# Side-chain replacements in a nanobody against NrdH-redoxin

The target is NrdH-redoxin, a small redox protein from Actinomycetota. The site spans its Cys-x-x-Cys motif and neighbouring loops, helices and strand.

Target sequence: MPPLPPRVVLYGRDGCHLCDTAREIVEAVCAEQRVTWTEVDVDDDPTGALASEYGDYVPVVTVDGVQQGFWQVDGARLAKALARRRVSG

Starting nanobody: DVQLVESGGGVVQPGGSLRLSCVASGYISDFYWEGWYRQAPGKEREKVAHISDSGTTRYADSAKGRFTISRDESKNTVYLQMNSLRPEDTAAYYCRAADYAERKEYWGQGTLVTVSS

Structure prediction before any mutation:
Amino acid sequence: MPPLPPRVVLYGRDGCHLCDTAREIVEAVCAEQRVTWTEVDVDDDPTGALASEYGDYVPVVTVDGVQQGFWQVDGARLAKALARRRVSG
Amino acid sequence: DVQLVESGGGVVQPGGSLRLSCVASGYISDFYWEGWYRQAPGKEREKVAHISDSGTTRYADSAKGRFTISRDESKNTVYLQMNSLRPEDTAAYYCRAADYAERKEYWGQGTLVTVSS
């Protein structure tokens, strides 16, 4: 059975001070909730699709593929989203 | 509330230059970034240039090497210096700004750039 992907994705880029703040929040909440997370640099996508979709809005946080916030990430909202069971979709 | 006003558009010959300005109202703004977009007749609006609050700039491929975005924070003004203009640069140019504290985006009303002989 393949491992499930990380529930939380932080989309960001280098030189982004709001992204640094969001990373601290995501790391703390995910550690507390015992869930995995990953960070994606939108500029590392060679197709340009991630930069086009998220670049104006980094940092963007998703839980199970559903956007939970952008620019200023709310840790309480993130924790509440993680308390819900994982949904396909 | 923030209002953006563009200026500096006009008619110029191919190879010419224009400098667009985007002035934001108010003293204090939590501007996260500002960008310039353009829309030619019958086409979708496209991003041309971007400058962040840390000064990082990014450009569309069509603008690289010809356009320069810069910000004068003391005047709440962002500029787009457009050099080596081509007829395909003809469009309405709009500035757009993001206020991260208010989680709002603002658009200017646009300034027309026409490049023709």

Nanobody numbering is sequential along the chain. All structures and outcomes here are computed, and no binding was measured.

At the outset, binder W33, Y37, K47 and R96 surround target D56, while CDR3 lies against target Y57, F70, W71 and Q72. Each step modifies the working design, meaning the best so far, and is judged against it.

## Step 1: R96K and Y100R

Binder R96 forms a salt bridge with target D56 and a hydrogen bond with Y57; binder Y100 rests on target L18 and Q72. The variant's predicted interaction loses strength, and the pair is dropped. No reliable pose emerges. Lysine may bridge less well, or arginine may suit the greasy L18 poorly.

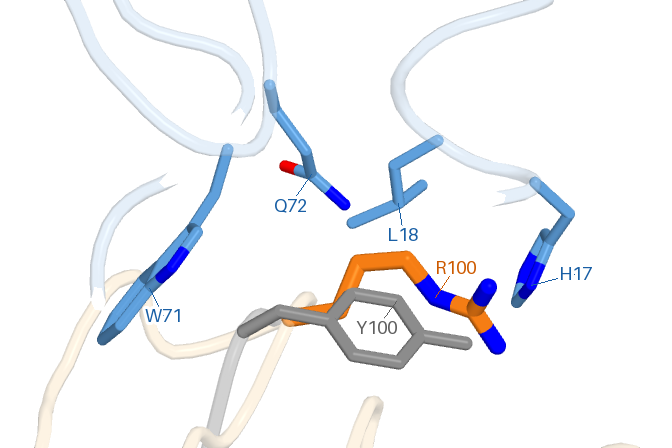
Y100R near target L18 and Q72, with the old side chain gray, the new one orange and target residues blue. Each close-up shows one of several predicted models, with close polar atoms joined by dashes; only those that persist from model to model count as bonds in the text.

## Step 2: Y32W

Binder Y32, in CDR1, touches target L18 and W71 and hydrogen-bonds to the V58 backbone. Calculations indicate that tryptophan disfavors complex formation, so tyrosine stays. The placement becomes uncertain, suggesting that the larger ring is not readily accommodated in this background.

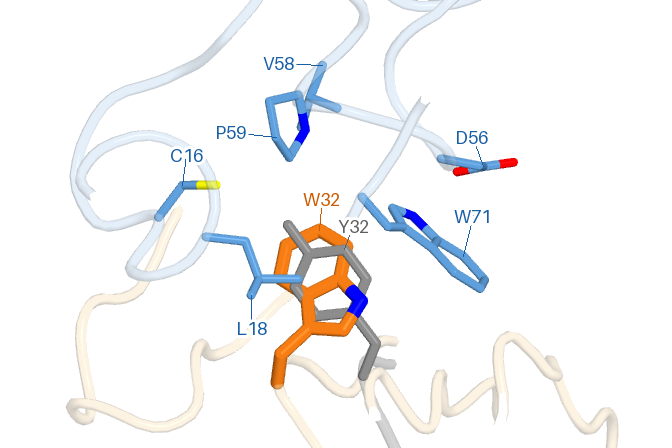
Y32W among target L18, V58 and W71.

## Step 3: S54H and A98V

Binder S54 grazes target G15, and binder A98 sits against target W71. The modelled variant is seemingly a weaker binder and is set aside. Its pose is unresolved; either larger side chain could crowd the interface.

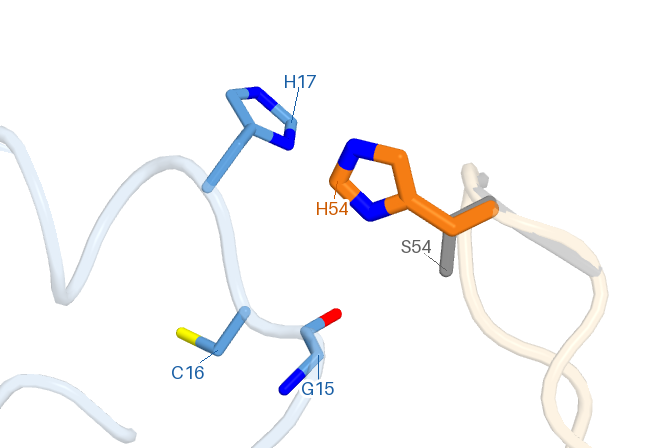
S54H near target G15, C16 and H17.

## Step 4: D30S and S54D

Binder D30, in CDR1, has no lasting target contact, and S54, in CDR2, only brushes target G15. The predicted affinity exceeds that of the working design, and both replacements are kept. Binder S30 stays clear of the target and D54 remains marginal, so contacts do not explain the gain.

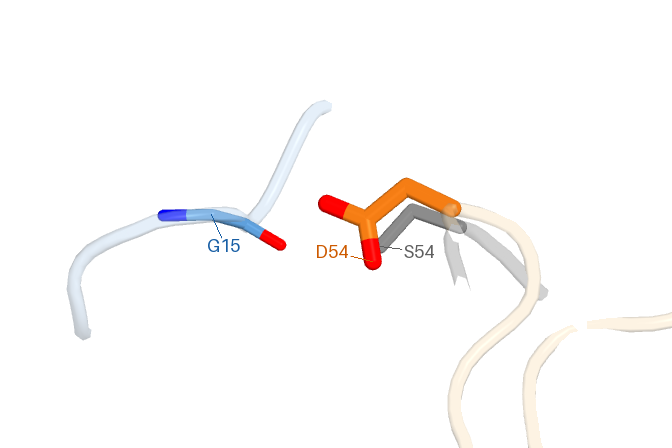
S54D beside target G15.

## Step 5: R103I and K104R

Binder R103 lies on target F70 and hydrogen-bonds to the backbone of F70 and Q72; binder K104 skims target W71. This pair worsens predicted binding sharply and is discarded. No dependable pose results. Isoleucine cannot donate side-chain hydrogen bonds, a possible cause, though K104R may contribute.

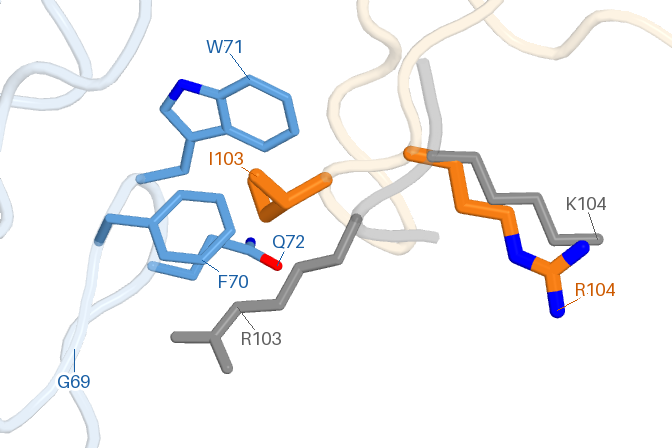
R103I and K104R by target F70, W71 and Q72.

## Step 6: Y32W and E105L

Binder Y32 meets target L18, W71 and the V58 backbone. Binder E105, in CDR3, lies against target Y57 and W71, hydrogen-bonding to Y57. Predicted affinity increases greatly, and this becomes the working design.

Binder W32 covers target C16, H17, L18 and W71, though without the V58 bond, and L105 rests on target Y57 and W71. Binder D54 now touches target H17, and the Y100 backbone bonds to target Q72. Binder W33 leaves target W71, R96 loses its bond to target Y57, and R103 trades its bond to target Q72 for packing.

Leucine plausibly suits the two aromatic rings better than a carboxylate, which is costly to bury. Since Y32W alone fared worse, its value seems to depend on E105L or the replacements from step 4.

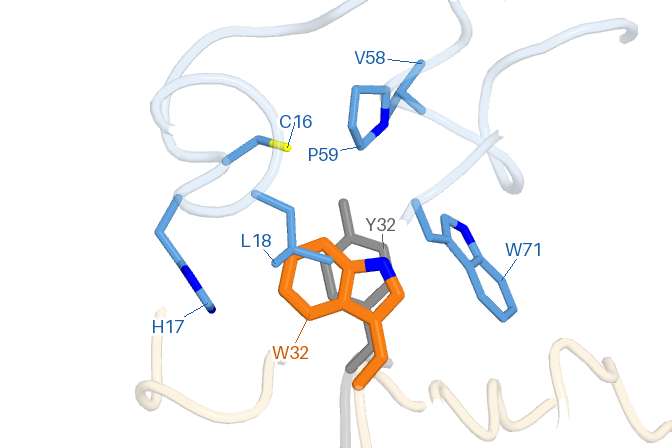
Y32W among target C16, H17, L18 and W71.

## Step 7: W33N and R103I

Binder W33 lies on target D56 and bonds to its backbone; binder R103 contacts target F70 and Q72 and bonds to the F70 backbone. The predicted interaction loses much of its strength, and neither replacement is kept. The pose is undefined, perhaps because a broad ring and a polar contact disappear together.

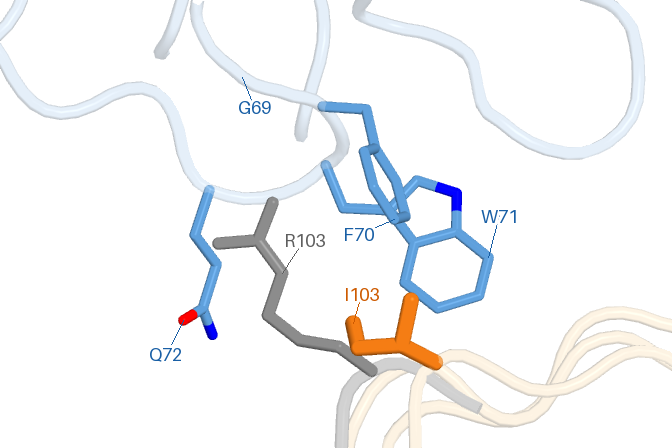
R103I near target F70, W71 and Q72.

## Step 8: F31I

Binder F31, in CDR1, makes no persistent target contact. Calculations indicate that isoleucine favors complex formation, and it joins the working design. Binder I31 is also out of contact, but its neighbour W32 gains a hydrogen bond to the target V58 backbone. The β-branched residue may help by shaping the loop.

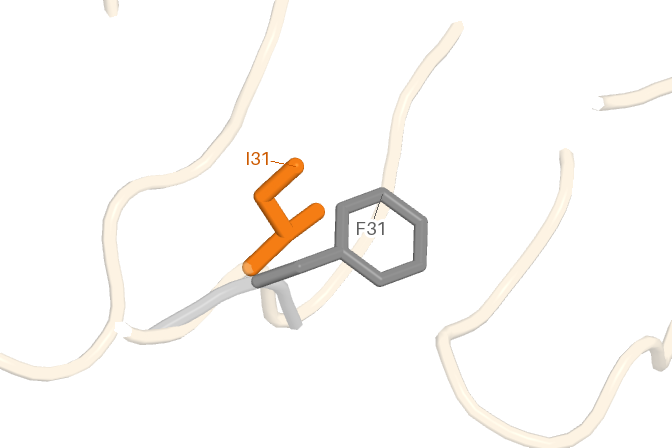
F31I, with no target residue close enough to draw.

## Step 9: D53L and Y100F

Binder D53, in CDR2, touches and hydrogen-bonds to target H17. Binder Y100 contacts target L18, W71 and Q72, its backbone bonding to Q72. The modelled variant is seemingly a much weaker binder and is rejected.

Both new side chains keep the packing, but both hydrogen bonds go. Binder D54 and R103 also lose contact with target H17 and Q72, respectively, although R103 gains a bond to the target F70 backbone. Greasy contact alone may be insufficient at one or both positions.

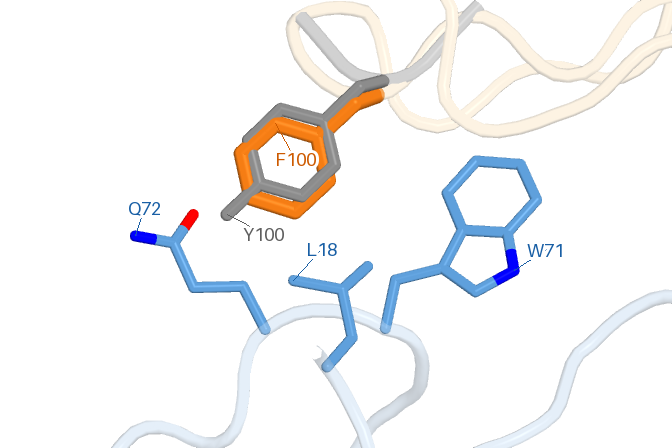
Y100F against target L18, W71 and Q72.

## Step 10: W32Y and R58P

Binder W32 spans target C16, H17, L18 and W71 and bonds to the V58 backbone. Binder R58, in CDR2, forms a salt bridge with target D43 while lying against the like-charged R13. The predicted affinity trails that of the working design, which stands.

Binder Y32 misses target C16 and V58, and P58 has no stable contact. Binder W33 and K47 lose their bonds to target D56, with K47 now near target R13. Removing one charge clash seemingly creates another and costs salt bridges.

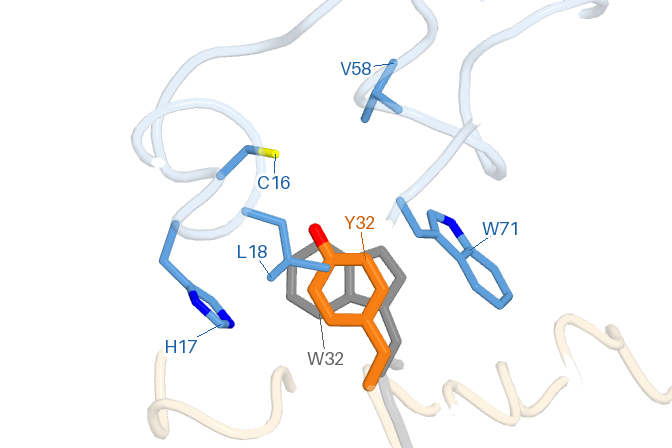
W32Y among target C16, H17, L18 and V58.

## Step 11: W33F

Binder W33, in CDR1, rests on target D56 and hydrogen-bonds to its backbone. Phenylalanine worsens predicted binding greatly, so tryptophan is retained. The model finds no trustworthy pose. As a lone replacement, it suggests that aromaticity is not enough: the indole's size, its NH donor or both probably matter.

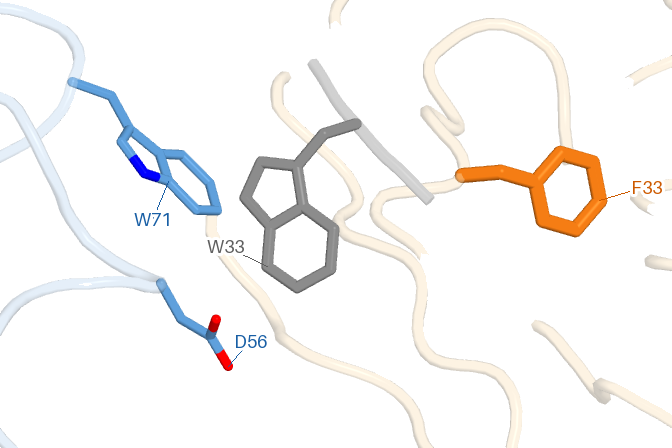
W33F beside target D56 and W71.

## Step 12: W33F and R103Q

Binder W33 holds target D56, and binder R103 lies over target F70 and Q72. Predicted affinity decreases steeply, and the pair is dropped. The placement is again unreliable. W33F does this alone, so little is learned about glutamine.

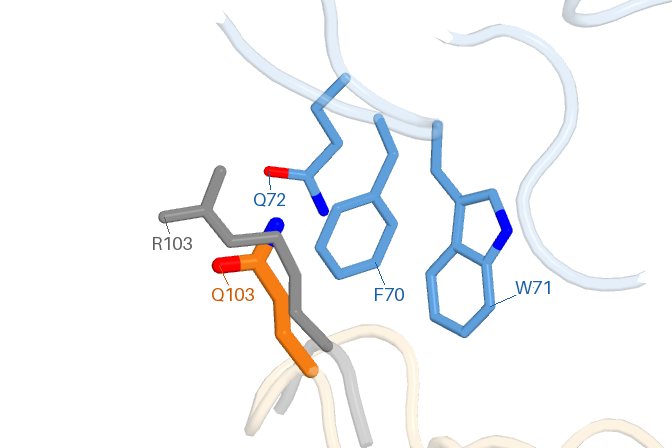
R103Q near target F70, W71 and Q72.

## Step 13: E102L and R103Q

Binder E102, in CDR3, has no regular target contact, while R103 touches target F70 and Q72. The predicted interaction keeps about the same strength, and the working design is unchanged. Binder L102 stays out of contact; Q103 bonds to the target F70 backbone and touches F70, W71 and Q72. A long, neutral donor apparently can replace arginine, at least alongside E102L.

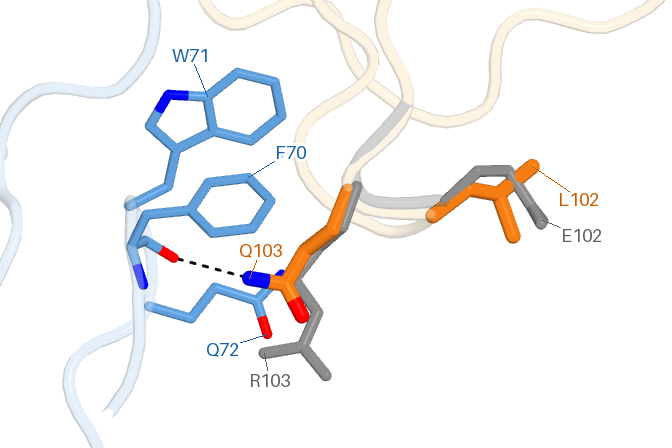
R103Q and E102L by target F70, W71 and Q72.

## Step 14: W32Y and L105E

Binder W32 covers target C16, H17, L18 and W71, and binder L105 lies on target Y57 and W71. Calculations indicate that restoring the starting residues strongly disfavors complex formation, so W32 and L105 remain.

Binder Y32 keeps the target V58 bond but loses C16 and H17, while binder D54, Y100 and R103 lose contacts with target H17 or Q72. Binder E105 and R96 regain hydrogen bonds to target Y57, which seemingly do not repay the lost packing.

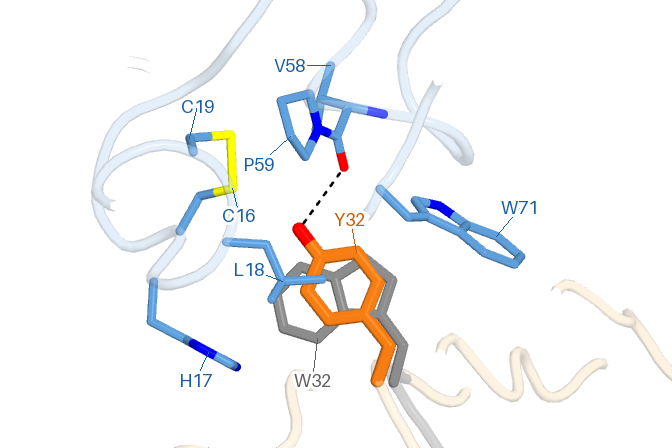
W32Y near target C16, H17, L18 and W71.

## Step 15: R96K and L105Y

Binder R96 pairs with target D56, and binder L105 contacts target Y57 and W71. The modelled variant is seemingly a far weaker binder and is not adopted. No convincing pose forms. Lysine lacks arginine's forked donor group and tyrosine may be too bulky, but their effects cannot be separated.

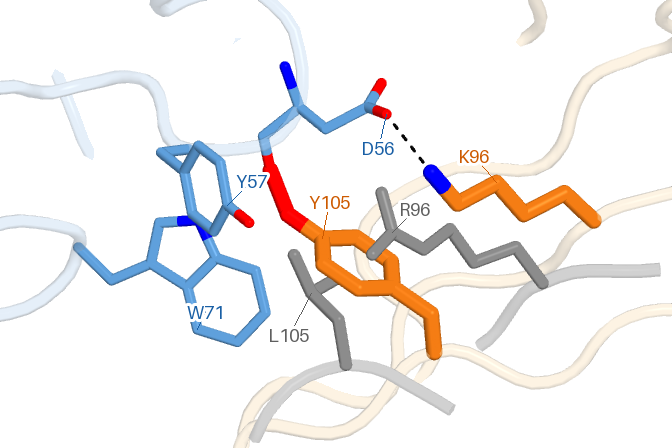
L105Y and R96K by target D56, Y57 and W71.

## Step 16: W32F

Binder W32 contacts target C16, H17, L18 and W71 and bonds to the V58 backbone. The predicted affinity with phenylalanine trails that of the working design, so tryptophan stays. Binder F32 loses target C16 and the V58 bond, and binder W33 loses its bond to target D56. In this background, the indole's reach and donor appear useful.

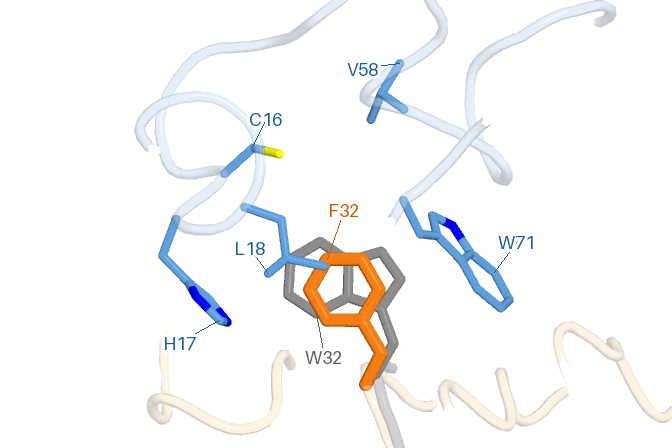
W32F among target C16, H17, L18 and V58.

## Step 17: W33Y and Y100N

Binder W33 engages target D56; binder Y100 lies on target L18, W71 and Q72, with a backbone bond to Q72. The pair worsens predicted binding substantially and is discarded. The pose is uncertain. Tyrosine's donor may be misplaced, or asparagine too small to cover its patch.

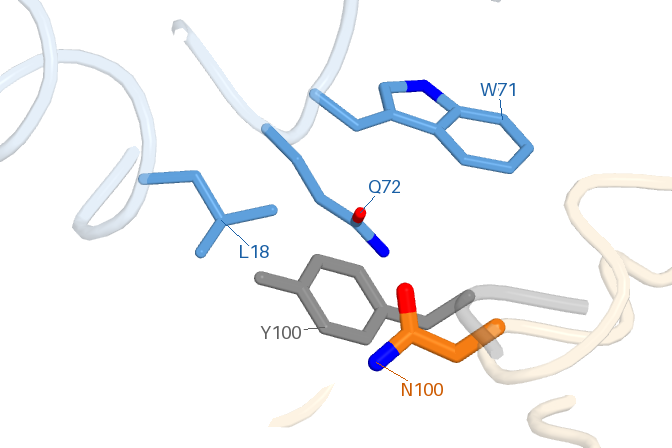
Y100N near target L18, W71 and Q72.

## Step 18: R58W and A98I

Binder R58 bridges to target D43 beside R13, and binder A98 abuts target W71. Predicted affinity decreases greatly, and neither replacement is carried forward. No pose is credible. Tryptophan cannot form the salt bridge, and isoleucine may crowd target W71.

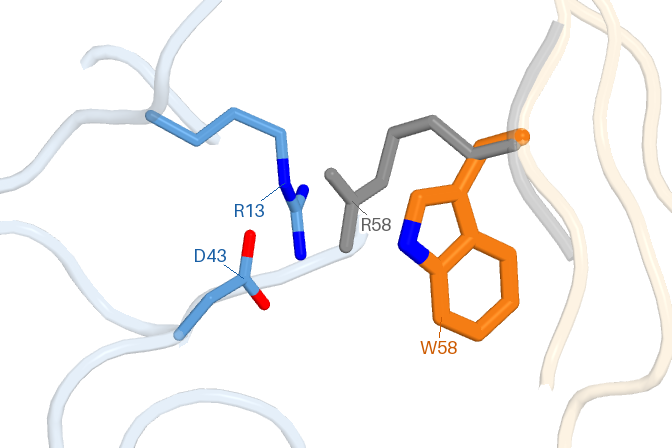
R58W near target R13 and D43.

## The resulting design

The best design comes from step 8 and carries D30S, F31I, Y32W, S54D and E105L. Its predicted binding is far better than that of the start, and its interface is modelled with confidence.

Final nanobody: DVQLVESGGGVVQPGGSLRLSCVASGYISSIWWEGWYRQAPGKEREKVAHISDDGTTRYADSAKGRFTISRDESKNTVYLQMNSLRPEDTAAYYCRAADYAERKLYWGQGTLVTVSS

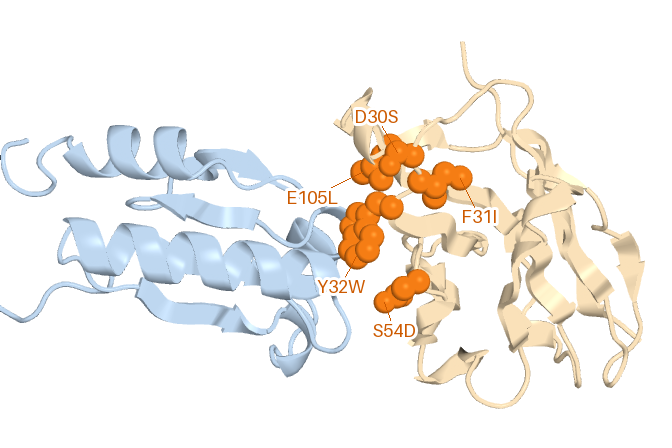
The final complex, with the target pale blue, the binder pale orange and side chains that differ from the start as orange spheres.

## What the target wants

The predictions favor nonpolar and aromatic cover over target L18, Y57 and W71. Binder W32 and L105 provide it together, with W32 also reaching target C16, H17 and the V58 backbone. Tryptophan is favored at 32 only in the later background. Binder Y100 and the small A98 complete this cover.

Around target D56, the predictions favor keeping the donors and positive charges of binder W33, Y37, K47 and R96. The evidence is clearest for W33; Y37 and K47 were never varied. At the edges, binder D53 bonds to target H17, R58 pairs with target D43, and position 103 appears to suit a long donor, arginine or glutamine, over target F70 and Q72. Binder I31 and the S30/D54 pair help in the model despite little direct contact.

The predictions argue against smaller rings at binder positions 32 and 33 in the final design. More tentatively, because these replacements came only in pairs, they disfavor extra bulk at 98, lysine at 96, isoleucine at 103, glutamate or tyrosine at 105, and replacing D53, R58 or Y100.